# Nanobody designs against a Thermoprotei pyruvate:ferredoxin oxidoreductase core domain-containing protein

Target sequence: MTGLTHDERGYPNLTKEASWKLVTRLVRKIRENARKIAQWDEMYIDDSKIIVIAYGSVSGSAKKAIRIAREKGIKVGLFRPRIAWPFPVWRIEELDSRNSIDAFIVVEVNMGQIYHVVKEYVKNAKVVHVPYAPGYLPEPEYILSHIEKSYSG

Starting nanobody, numbered sequentially like the target: QVQLQESGGGLVQAGGSLRLSCTASGRISGIIAVGWFRQAPGKEREFVATVAWREDETDYADSVKGRFTISRDNAKNTVYLQMNSLKPEDTAVYYCAAARLNLYTGSEVKYYWGQGTQVTVSS

Structure prediction before any mutation:
Amino acid sequence: MTGLTHDERGYPNLTKEASWKLVTRLVRKIRENARKIAQWDEMYIDDSKIIVIAYGSVSGSAKKAIRIAREKGIKVGLFRPRIAWPFPVWRIEELDSRNSIDAFIVVEVNMGQIYHVVKEYVKNAKVVHVPYAPGYLPEPEYILSHIEKSYSG
Amino acid sequence: QVQLQESGGGLVQAGGSLRLSCTASGRISGIIAVGWFRQAPGKEREFVATVAWREDETDYADSVKGRFTISRDNAKNTVYLQMNSLKPEDTAVYYCAAARLNLYTGSEVKYYWGQGTQVTVSS
Repeated sequence: MTGLTHDERGYPNLTKEASWKLVTRLVRKIRENARKIAQWDEMYIDDSKIIVIAYGSVSGSAKKAIRIAREKGIKVGLFRPRIAWPFPVWRIEELDSRNSIDAFIVVEVNMGQIYHVVKEYVKNAKVVHVPYAPGYLPEPEYILSHIEKSYSG
Repeated sequence: QVQLQESGGGLVQAGGSLRLSCTASGRISGIIAVGWFRQAPGKEREFVATVAWREDETDYADSVKGRFTISRDNAKNTVYLQMNSLKPEDTAVYYCAAARLNLYTGSEVKYYWGQGTQVTVSS
């Protein structure tokens, strides 16, 4: 049984905006509002060479890992979205454009939704995915190991 | 990847009803709308109906307004097309389609299609 998706085959004219007006309206709405509604926090970002991206309850583990790493002299900071959507890609692009960031470390539950967005928009730094299963938060030491690995290269 | 599976097609007499289902799986975060399109033999595919994935907004082709109703059950990741007062000209292969947007940037829409389900309306 072939597993071919329609993306591989393409259907001419099915993606025209005139034929699916709802999609056109929704895209415009999302684009116009994203900069207005995105919310995030930053910790130690100004002098960081490594940026940990963490959303939701795992941000506590990330903060502890970052504090320990900073005590060891590792220049790591936190980028913490307060809401998952919209994600402020413009800020990530700005940070990456500094050419001083070695890695973005995305600590995220299994599916890697934020990881894939970050990977798409980061051009200079490495992007590392640290996945975890639903209901099992990684310990700070696990996150710290990834910070140390990325910093010492 | 988004996979879409249609069901509910079949043969029905004019004036009758059918209910089509489309179940989405895979990377469904980022779907903003699901819709139904249809293609009769020798004709181009045409829009039938659509519903927003996270809102109650719907839209319908003029030829089906008042007869077809689209709805969704997000707990089951499923969209339904209730087709009433069917006419022979509704005979077609019906395709479910999903529009997926990178919600984090609002850029680049990708479209995903099911395999289609045959609806045949006899006179």

All structures and binding effects described here were inferred by computation, and none was observed in an experiment.

## Design 1: positions 33 and 106

Changing the binder's alanine 33 to tyrosine and glycine 106 to glutamate reduced predicted binding. In the starting nanobody, Ala33 of CDR1 rested against the target's Trp20, and the backbone of Gly106 in CDR3 hydrogen-bonded to the target's Arg31. The variant could not be placed reliably on the target. Either larger side chain might have caused crowding, but their effects could not be separated. The starting nanobody remained the working design.

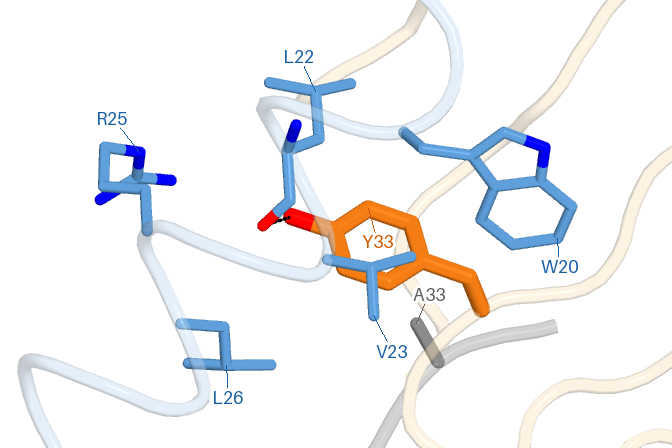
Alanine 33 to tyrosine near the target's Trp20, Leu22, Val23 and Leu26, with the old side chain gray, the new one orange and target residues blue. Only one of the repeated predictions is pictured each time, with dashes for its possible hydrogen bonds; the text counts only contacts that most of the models share.

## Design 2: position 52

With alanine 52 to histidine in CDR2, predicted binding was unchanged. Alanine had only grazed the target's helical residues Leu22 and Leu26, whereas the histidine ring packed against Leu26. Elsewhere, the binder's Val109 lost its contact with the target's Val23, which may have offset the gain. The substitution was not kept.

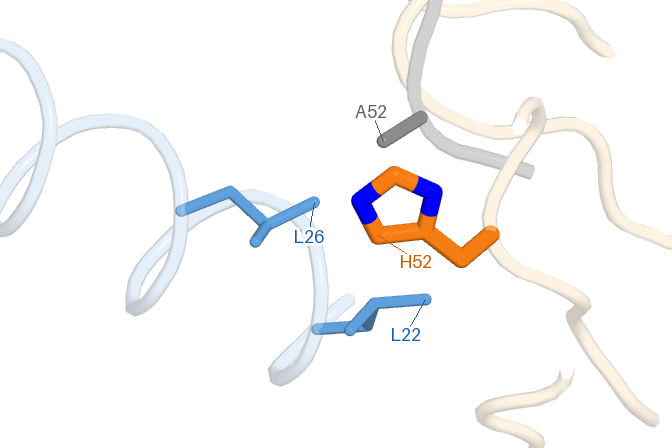
Alanine 52 to histidine beside the target's Leu22 and Leu26.

## Design 3: position 104

Tyrosine 104 to valine, in CDR3, made no appreciable difference in silico. Tyrosine had skimmed the target loop of Trp85, Pro86 and Phe87, and the smaller valine settled against Trp85. The aromatic ring therefore seemed dispensable, although a compact hydrophobic replacement offered no advantage. The working design stayed the same.

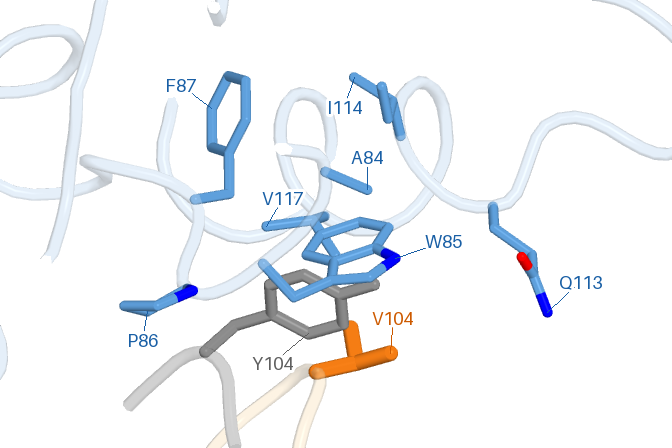
Tyrosine 104 to valine near the target's Trp85, Pro86 and Phe87.

## Design 4: position 59

The modelled interaction held steady after the substitution of aspartate 59 to serine in CDR2. Aspartate had made only marginal contact with the target's Lys21, so removing its charge probably cost little, and serine made no lasting contact. The binder's Tyr104 gained a backbone-to-backbone hydrogen bond with the target's Phe87, while framework Arg45 lost its packing against the target's Tyr11. Serine was not retained.

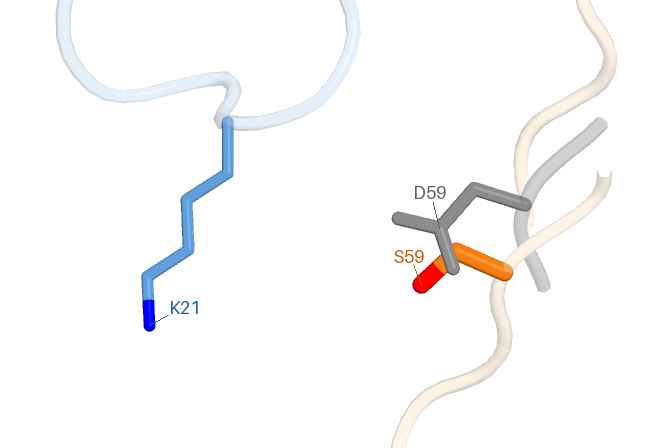
Aspartate 59 to serine near the target's Lys21.

## Design 5: position 33

Alanine 33 to phenylalanine was predicted to impair binding. Where the alanine methyl had fitted against the target's Trp20, the phenyl ring left the complex without a dependable arrangement. Aromatic rings often pack well together, but this site probably lacked room for another. The result showed that a ring here could be harmful with Gly106 untouched, and the substitution was discarded.

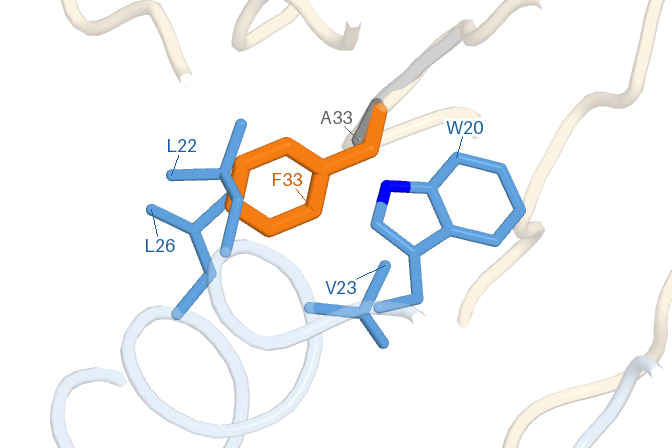
Alanine 33 to phenylalanine, overlaid on the earlier pose, near the target's Trp20, Leu22, Val23 and Leu26.

## Design 6: position 33

The design carrying alanine 33 to isoleucine underperformed in silico. The snug contact of alanine with the target's Trp20 again gave way to an uncertain binding mode. Since a branched aliphatic side chain fared poorly alongside the aromatic ones, size was the likelier problem than ring chemistry. Ala33 stayed.

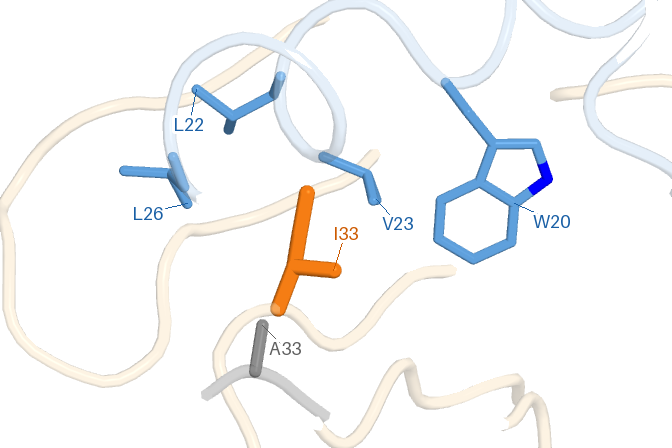
Alanine 33 to isoleucine beside the target's Trp20, Leu22, Val23 and Leu26.

## Design 7: position 35

The modelled interface deteriorated with glycine 35 to serine in CDR1. Glycine had lain at the edge of contact with the target's Trp20, and the serine variant had no well-defined placement. Even a small polar side chain may have intruded on the space for the indole ring, or disturbed the nanobody's own packing. Glycine was kept.

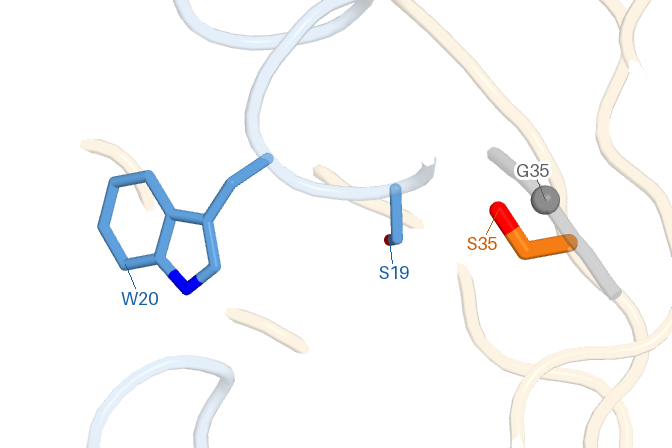
Glycine 35 to serine near the target's Ser19 and Trp20.

## Design 8: position 97

Substituting alanine 97 to methionine weakened the modelled interaction. Ala97, at the base of CDR3, had also packed against the target's Trp20. No trustworthy complex emerged with methionine, so there were no new contacts to interpret. Its long, unbranched side chain may have fitted poorly here, and it was not carried forward.

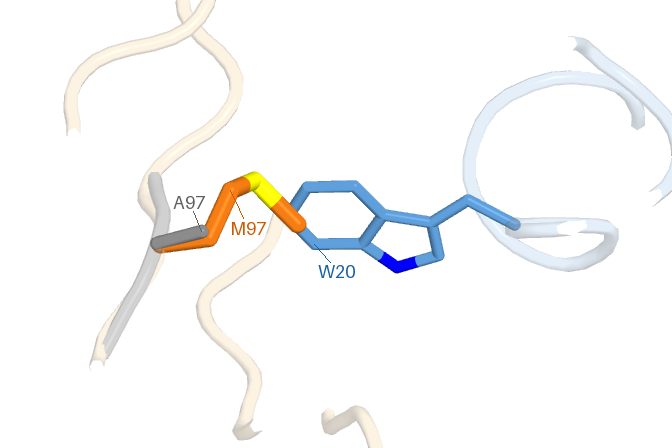
Alanine 97 to methionine, superimposed on the earlier pose, beside the target's Trp20.

## Design 9: positions 29 and 112

Serine 29 to glutamate in CDR1, together with tyrosine 112 to valine in CDR3, left predicted binding unchanged. Neither position held a persistent contact with the target before or afterward. The added charge and the removed ring apparently lay outside the binding surface, and neither substitution was adopted.

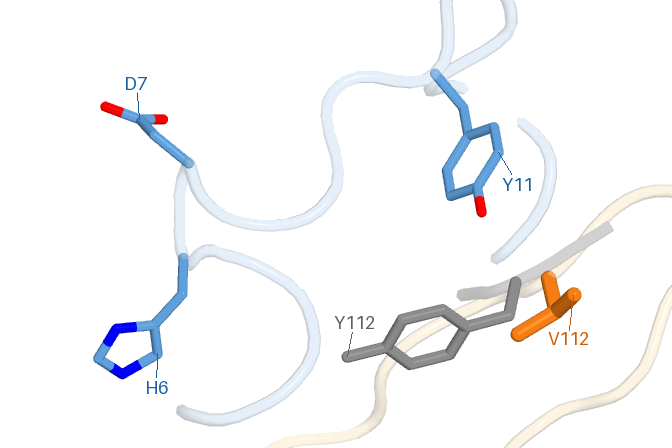
Tyrosine 112 to valine, shown with the target's His6, Asp7 and Tyr11.

## Design 10: position 99

Predicted binding was reduced by alanine 99 to tryptophan in CDR3. Alanine had nestled against the target's Trp20 and Val23, but with tryptophan the binder's placement became unreliable. As at position 33, a methyl group probably filled the available space, so a bulky ring would compete with the target's own tryptophan. The starting nanobody was still the working design.

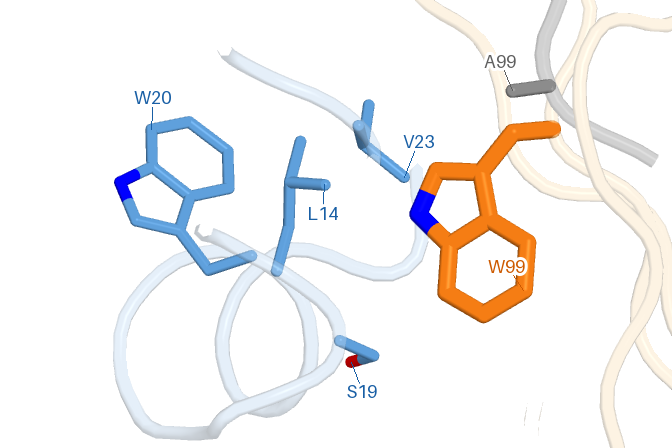
Alanine 99 to tryptophan near the target's Leu14, Ser19, Trp20 and Val23.

## Design 11: positions 104 and 106

Combining tyrosine 104 to arginine with glycine 106 to alanine improved predicted binding. Whereas tyrosine had only brushed the target loop, Arg104 packed against Trp85 and formed a backbone-to-backbone hydrogen bond with Phe87. Arginine's aliphatic stem and flat guanidinium group can both lie well against an aromatic ring. Ala106 preserved the backbone hydrogen bond to the target's Arg31 and added packing against that residue.

The binder also shifted, losing the contacts of its Arg45 and Val109 with the target's Tyr11 and Val23, respectively. Neither substitution could be credited alone, particularly as the Trp85 and Phe87 contacts had appeared separately in designs 3 and 4 without benefit. Both substitutions entered the working design.

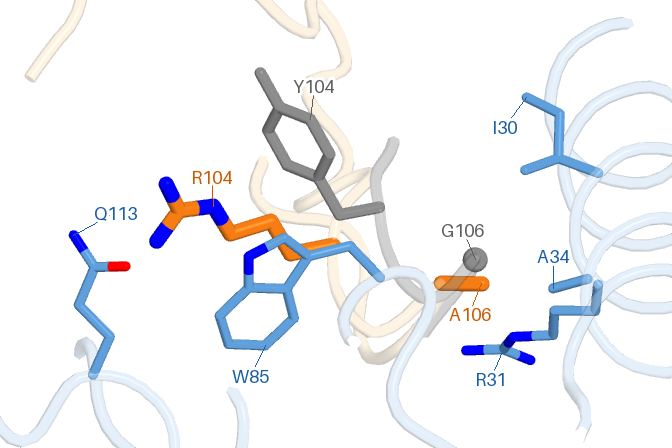
Tyrosine 104 to arginine and glycine 106 to alanine near the target's Arg31 and Trp85, with the old binder overlaid on the new pose.

## Design 12: position 101

Leucine 101 to isoleucine, in CDR3, strengthened the modelled interaction. Both side chains packed against Ile30 on a target helix, so the contacts did not explain the gain. Isoleucine branches closer to the backbone and may have matched this hydrophobic surface better or steadied the loop. The working design now carried Ile101, Arg104 and Ala106.

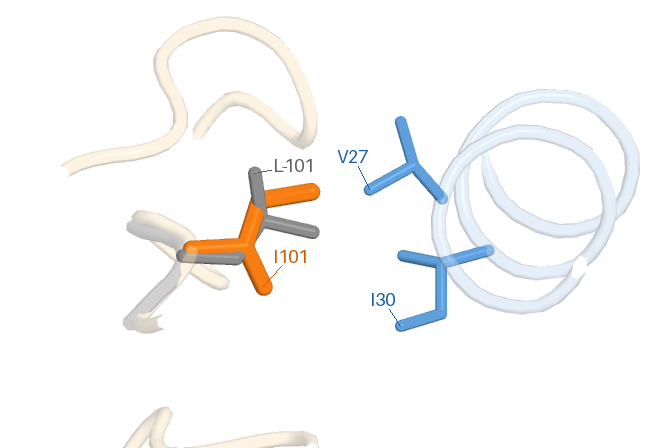
Leucine 101 to isoleucine beside the target's Val27 and Ile30.

## Design 13: position 97

Alanine 97 to isoleucine performed about as well as the working design in silico. Isoleucine packed against the target's Trp20, just as alanine had, so this position could accept some bulk. The contrast with methionine might have reflected side-chain shape or the substitutions acquired since design 8. Ala97 was retained.

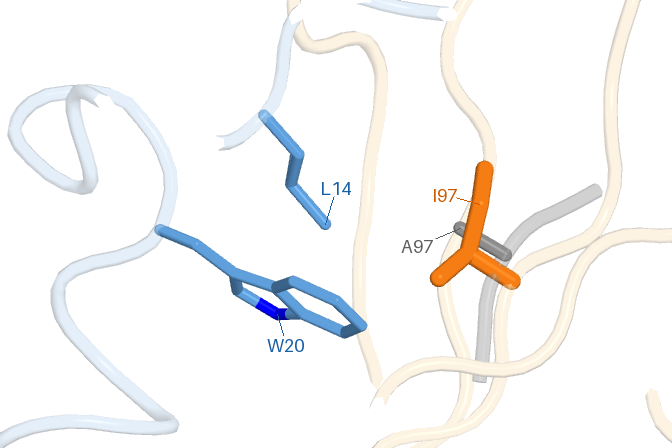
Alanine 97 to isoleucine near the target's Leu14 and Trp20.

## Design 14: positions 103 and 111

Predicted binding was unchanged when leucine 103 to methionine was paired with tyrosine 111 to leucine, both in CDR3. Leu103 had made slight contact with the target's Pro86, and methionine had no stable partner. Tyr111 had packed against the target's Glu17, Trp20 and Val23, while Leu111 kept Trp20 and reached Leu4 instead of the others. Preserving nonpolar contact with Trp20 may have been sufficient. Neither substitution was kept.

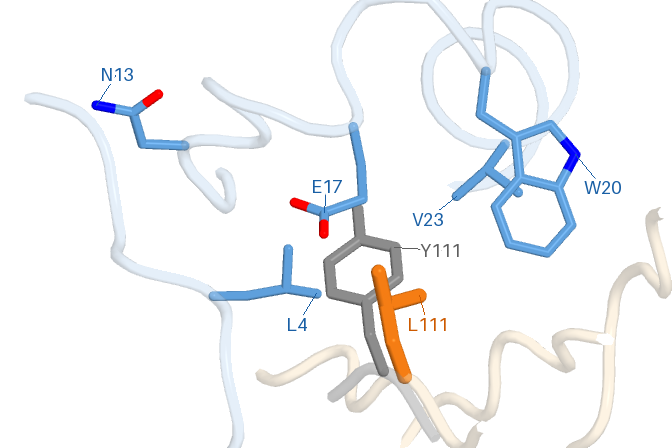
Tyrosine 111 to leucine among the target's Leu4, Glu17, Trp20 and Val23.

## Design 15: position 112

Tyrosine 112 to phenylalanine neither strengthened nor weakened the modelled interaction. Neither ring engaged the target consistently, so the hydroxyl seemed unimportant, in keeping with design 9. The neighboring framework residue Trp113 gained packing against the target's Leu14, but the working design was not replaced.

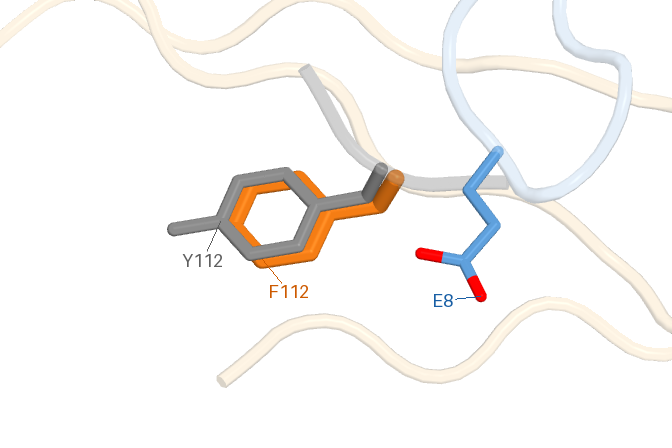
Tyrosine 112 to phenylalanine, shown with the target's Glu8.

## Design 16: position 98

The substitution of alanine 98 to phenylalanine in CDR3 left the modelled interface about as good as before. Both residues only grazed the target's Trp20. Side chains alternate direction along a strand, so this one probably pointed away from the space that constrained Ala99. Phenylalanine was not taken forward.

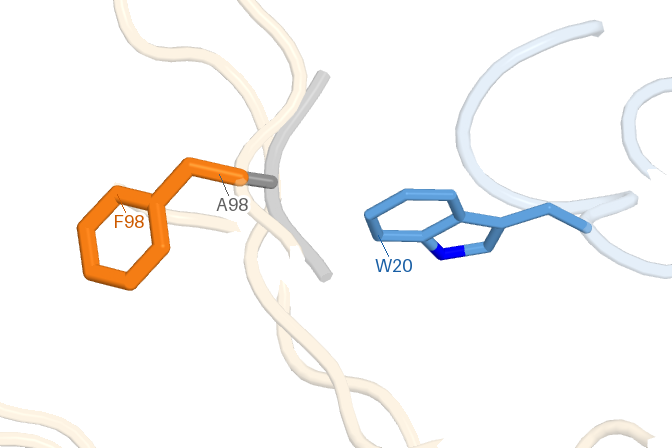
Alanine 98 to phenylalanine near the target's Trp20.

## Design 17: position 111

Tyrosine 111 to arginine had no clear effect on predicted binding. Arginine maintained the packing against the target's Trp20 and replaced packing against Glu17 with a salt bridge. However, the contact with the target's Val23 disappeared, as did a backbone hydrogen bond from the binder's Ser107 to the target's Arg31. These losses may have balanced the new charge pair, and Tyr111 stayed.

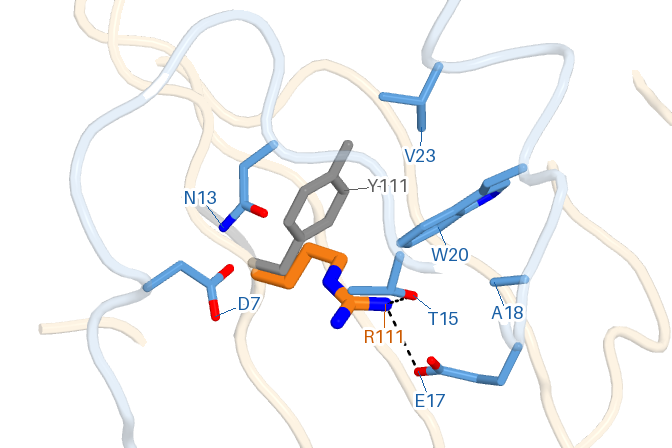
Tyrosine 111 to arginine near the target's Glu17, Trp20 and Val23.

## Design 18: position 107

With serine 107 to arginine in CDR3, predicted binding was greatly improved. Serine had hydrogen-bonded through its backbone to the target's Arg31 and packed against Tyr121. Arginine preserved both interactions, added packing against the target's Val89 and formed a salt bridge with Glu93. The binder's adjacent Glu108 also gained a hydrogen bond to Tyr121.

Arginine probably suited this helical patch because its stem could cover nonpolar surface while its charged tip reached a carboxylate. Unlike the salt bridge in design 17, this one came without sacrificing existing contacts. Arg107 joined the working design.

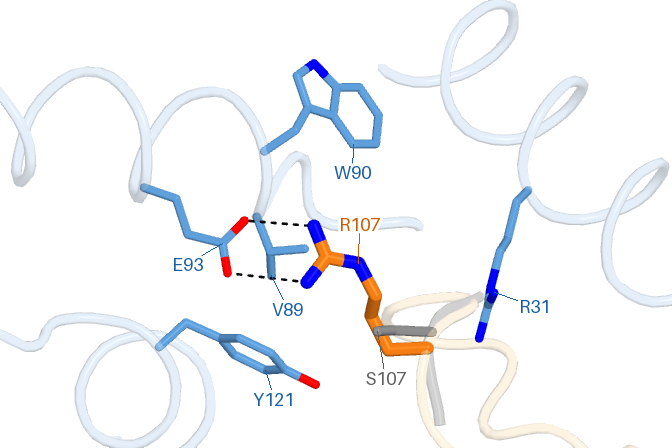
Serine 107 to arginine among the target's Arg31, Val89, Trp90, Glu93 and Tyr121.

## The final design

Design 18 was the best overall, with a confidently modelled interface, and far outperformed the starting nanobody in silico. It carried leucine 101 to isoleucine, tyrosine 104 to arginine, glycine 106 to alanine and serine 107 to arginine, all in CDR3.

Final sequence: QVQLQESGGGLVQAGGSLRLSCTASGRISGIIAVGWFRQAPGKEREFVATVAWREDETDYADSVKGRFTISRDNAKNTVYLQMNSLKPEDTAVYYCAAARINLRTAREVKYYWGQGTQVTVSS

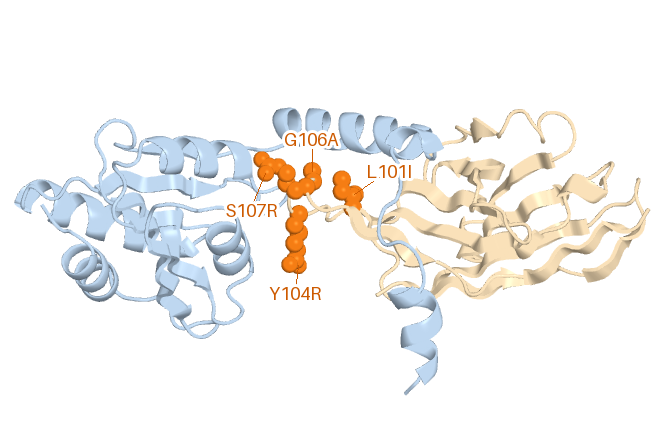
The final complex, with the target pale blue, the binder pale orange and side chains that differ from the start as orange spheres.

## What this target wants from a binder

The predictions favored leaving room for the target's Trp20, which was surrounded by the binder's Ala33, Phe37, Thr50, Ala97, Ala99 and Tyr111. The small residues Ala33, Gly35 and Ala99 were best left alone. Position 97 tolerated isoleucine, and position 111 accepted other side chains that still packed against Trp20.

Along the adjoining target helix, the models favored hydrophobic contact, with the binder's Ile101 against Val27 and Ile30, and its Ile32 against Leu26 and Ile30. The binder's Glu55 and Glu57 formed salt bridges with the target's Lys29 and Arg25, respectively, although positions 32, 55 and 57 were never varied.

The predicted gains all came from CDR3. The largest favored a long, positively charged side chain at 107, spanning the target's Val89 and Tyr121 to reach Glu93. Arg104 against the target's Trp85 and Ala106 against its Arg31 were favored as a pair. The binder's Glu108 remained near the like-charged target residue Glu120, a possible repulsion that went untested.

Above all, the predictions argued against larger side chains at 33, 35 and 99, and against methionine at 97. They showed little return from the substitutions tried at 29, 52, 59, 98, 103 and 112, or from trading one contact for another. They favored keeping the close fit around Trp20 while CDR3 added contacts to those it already made.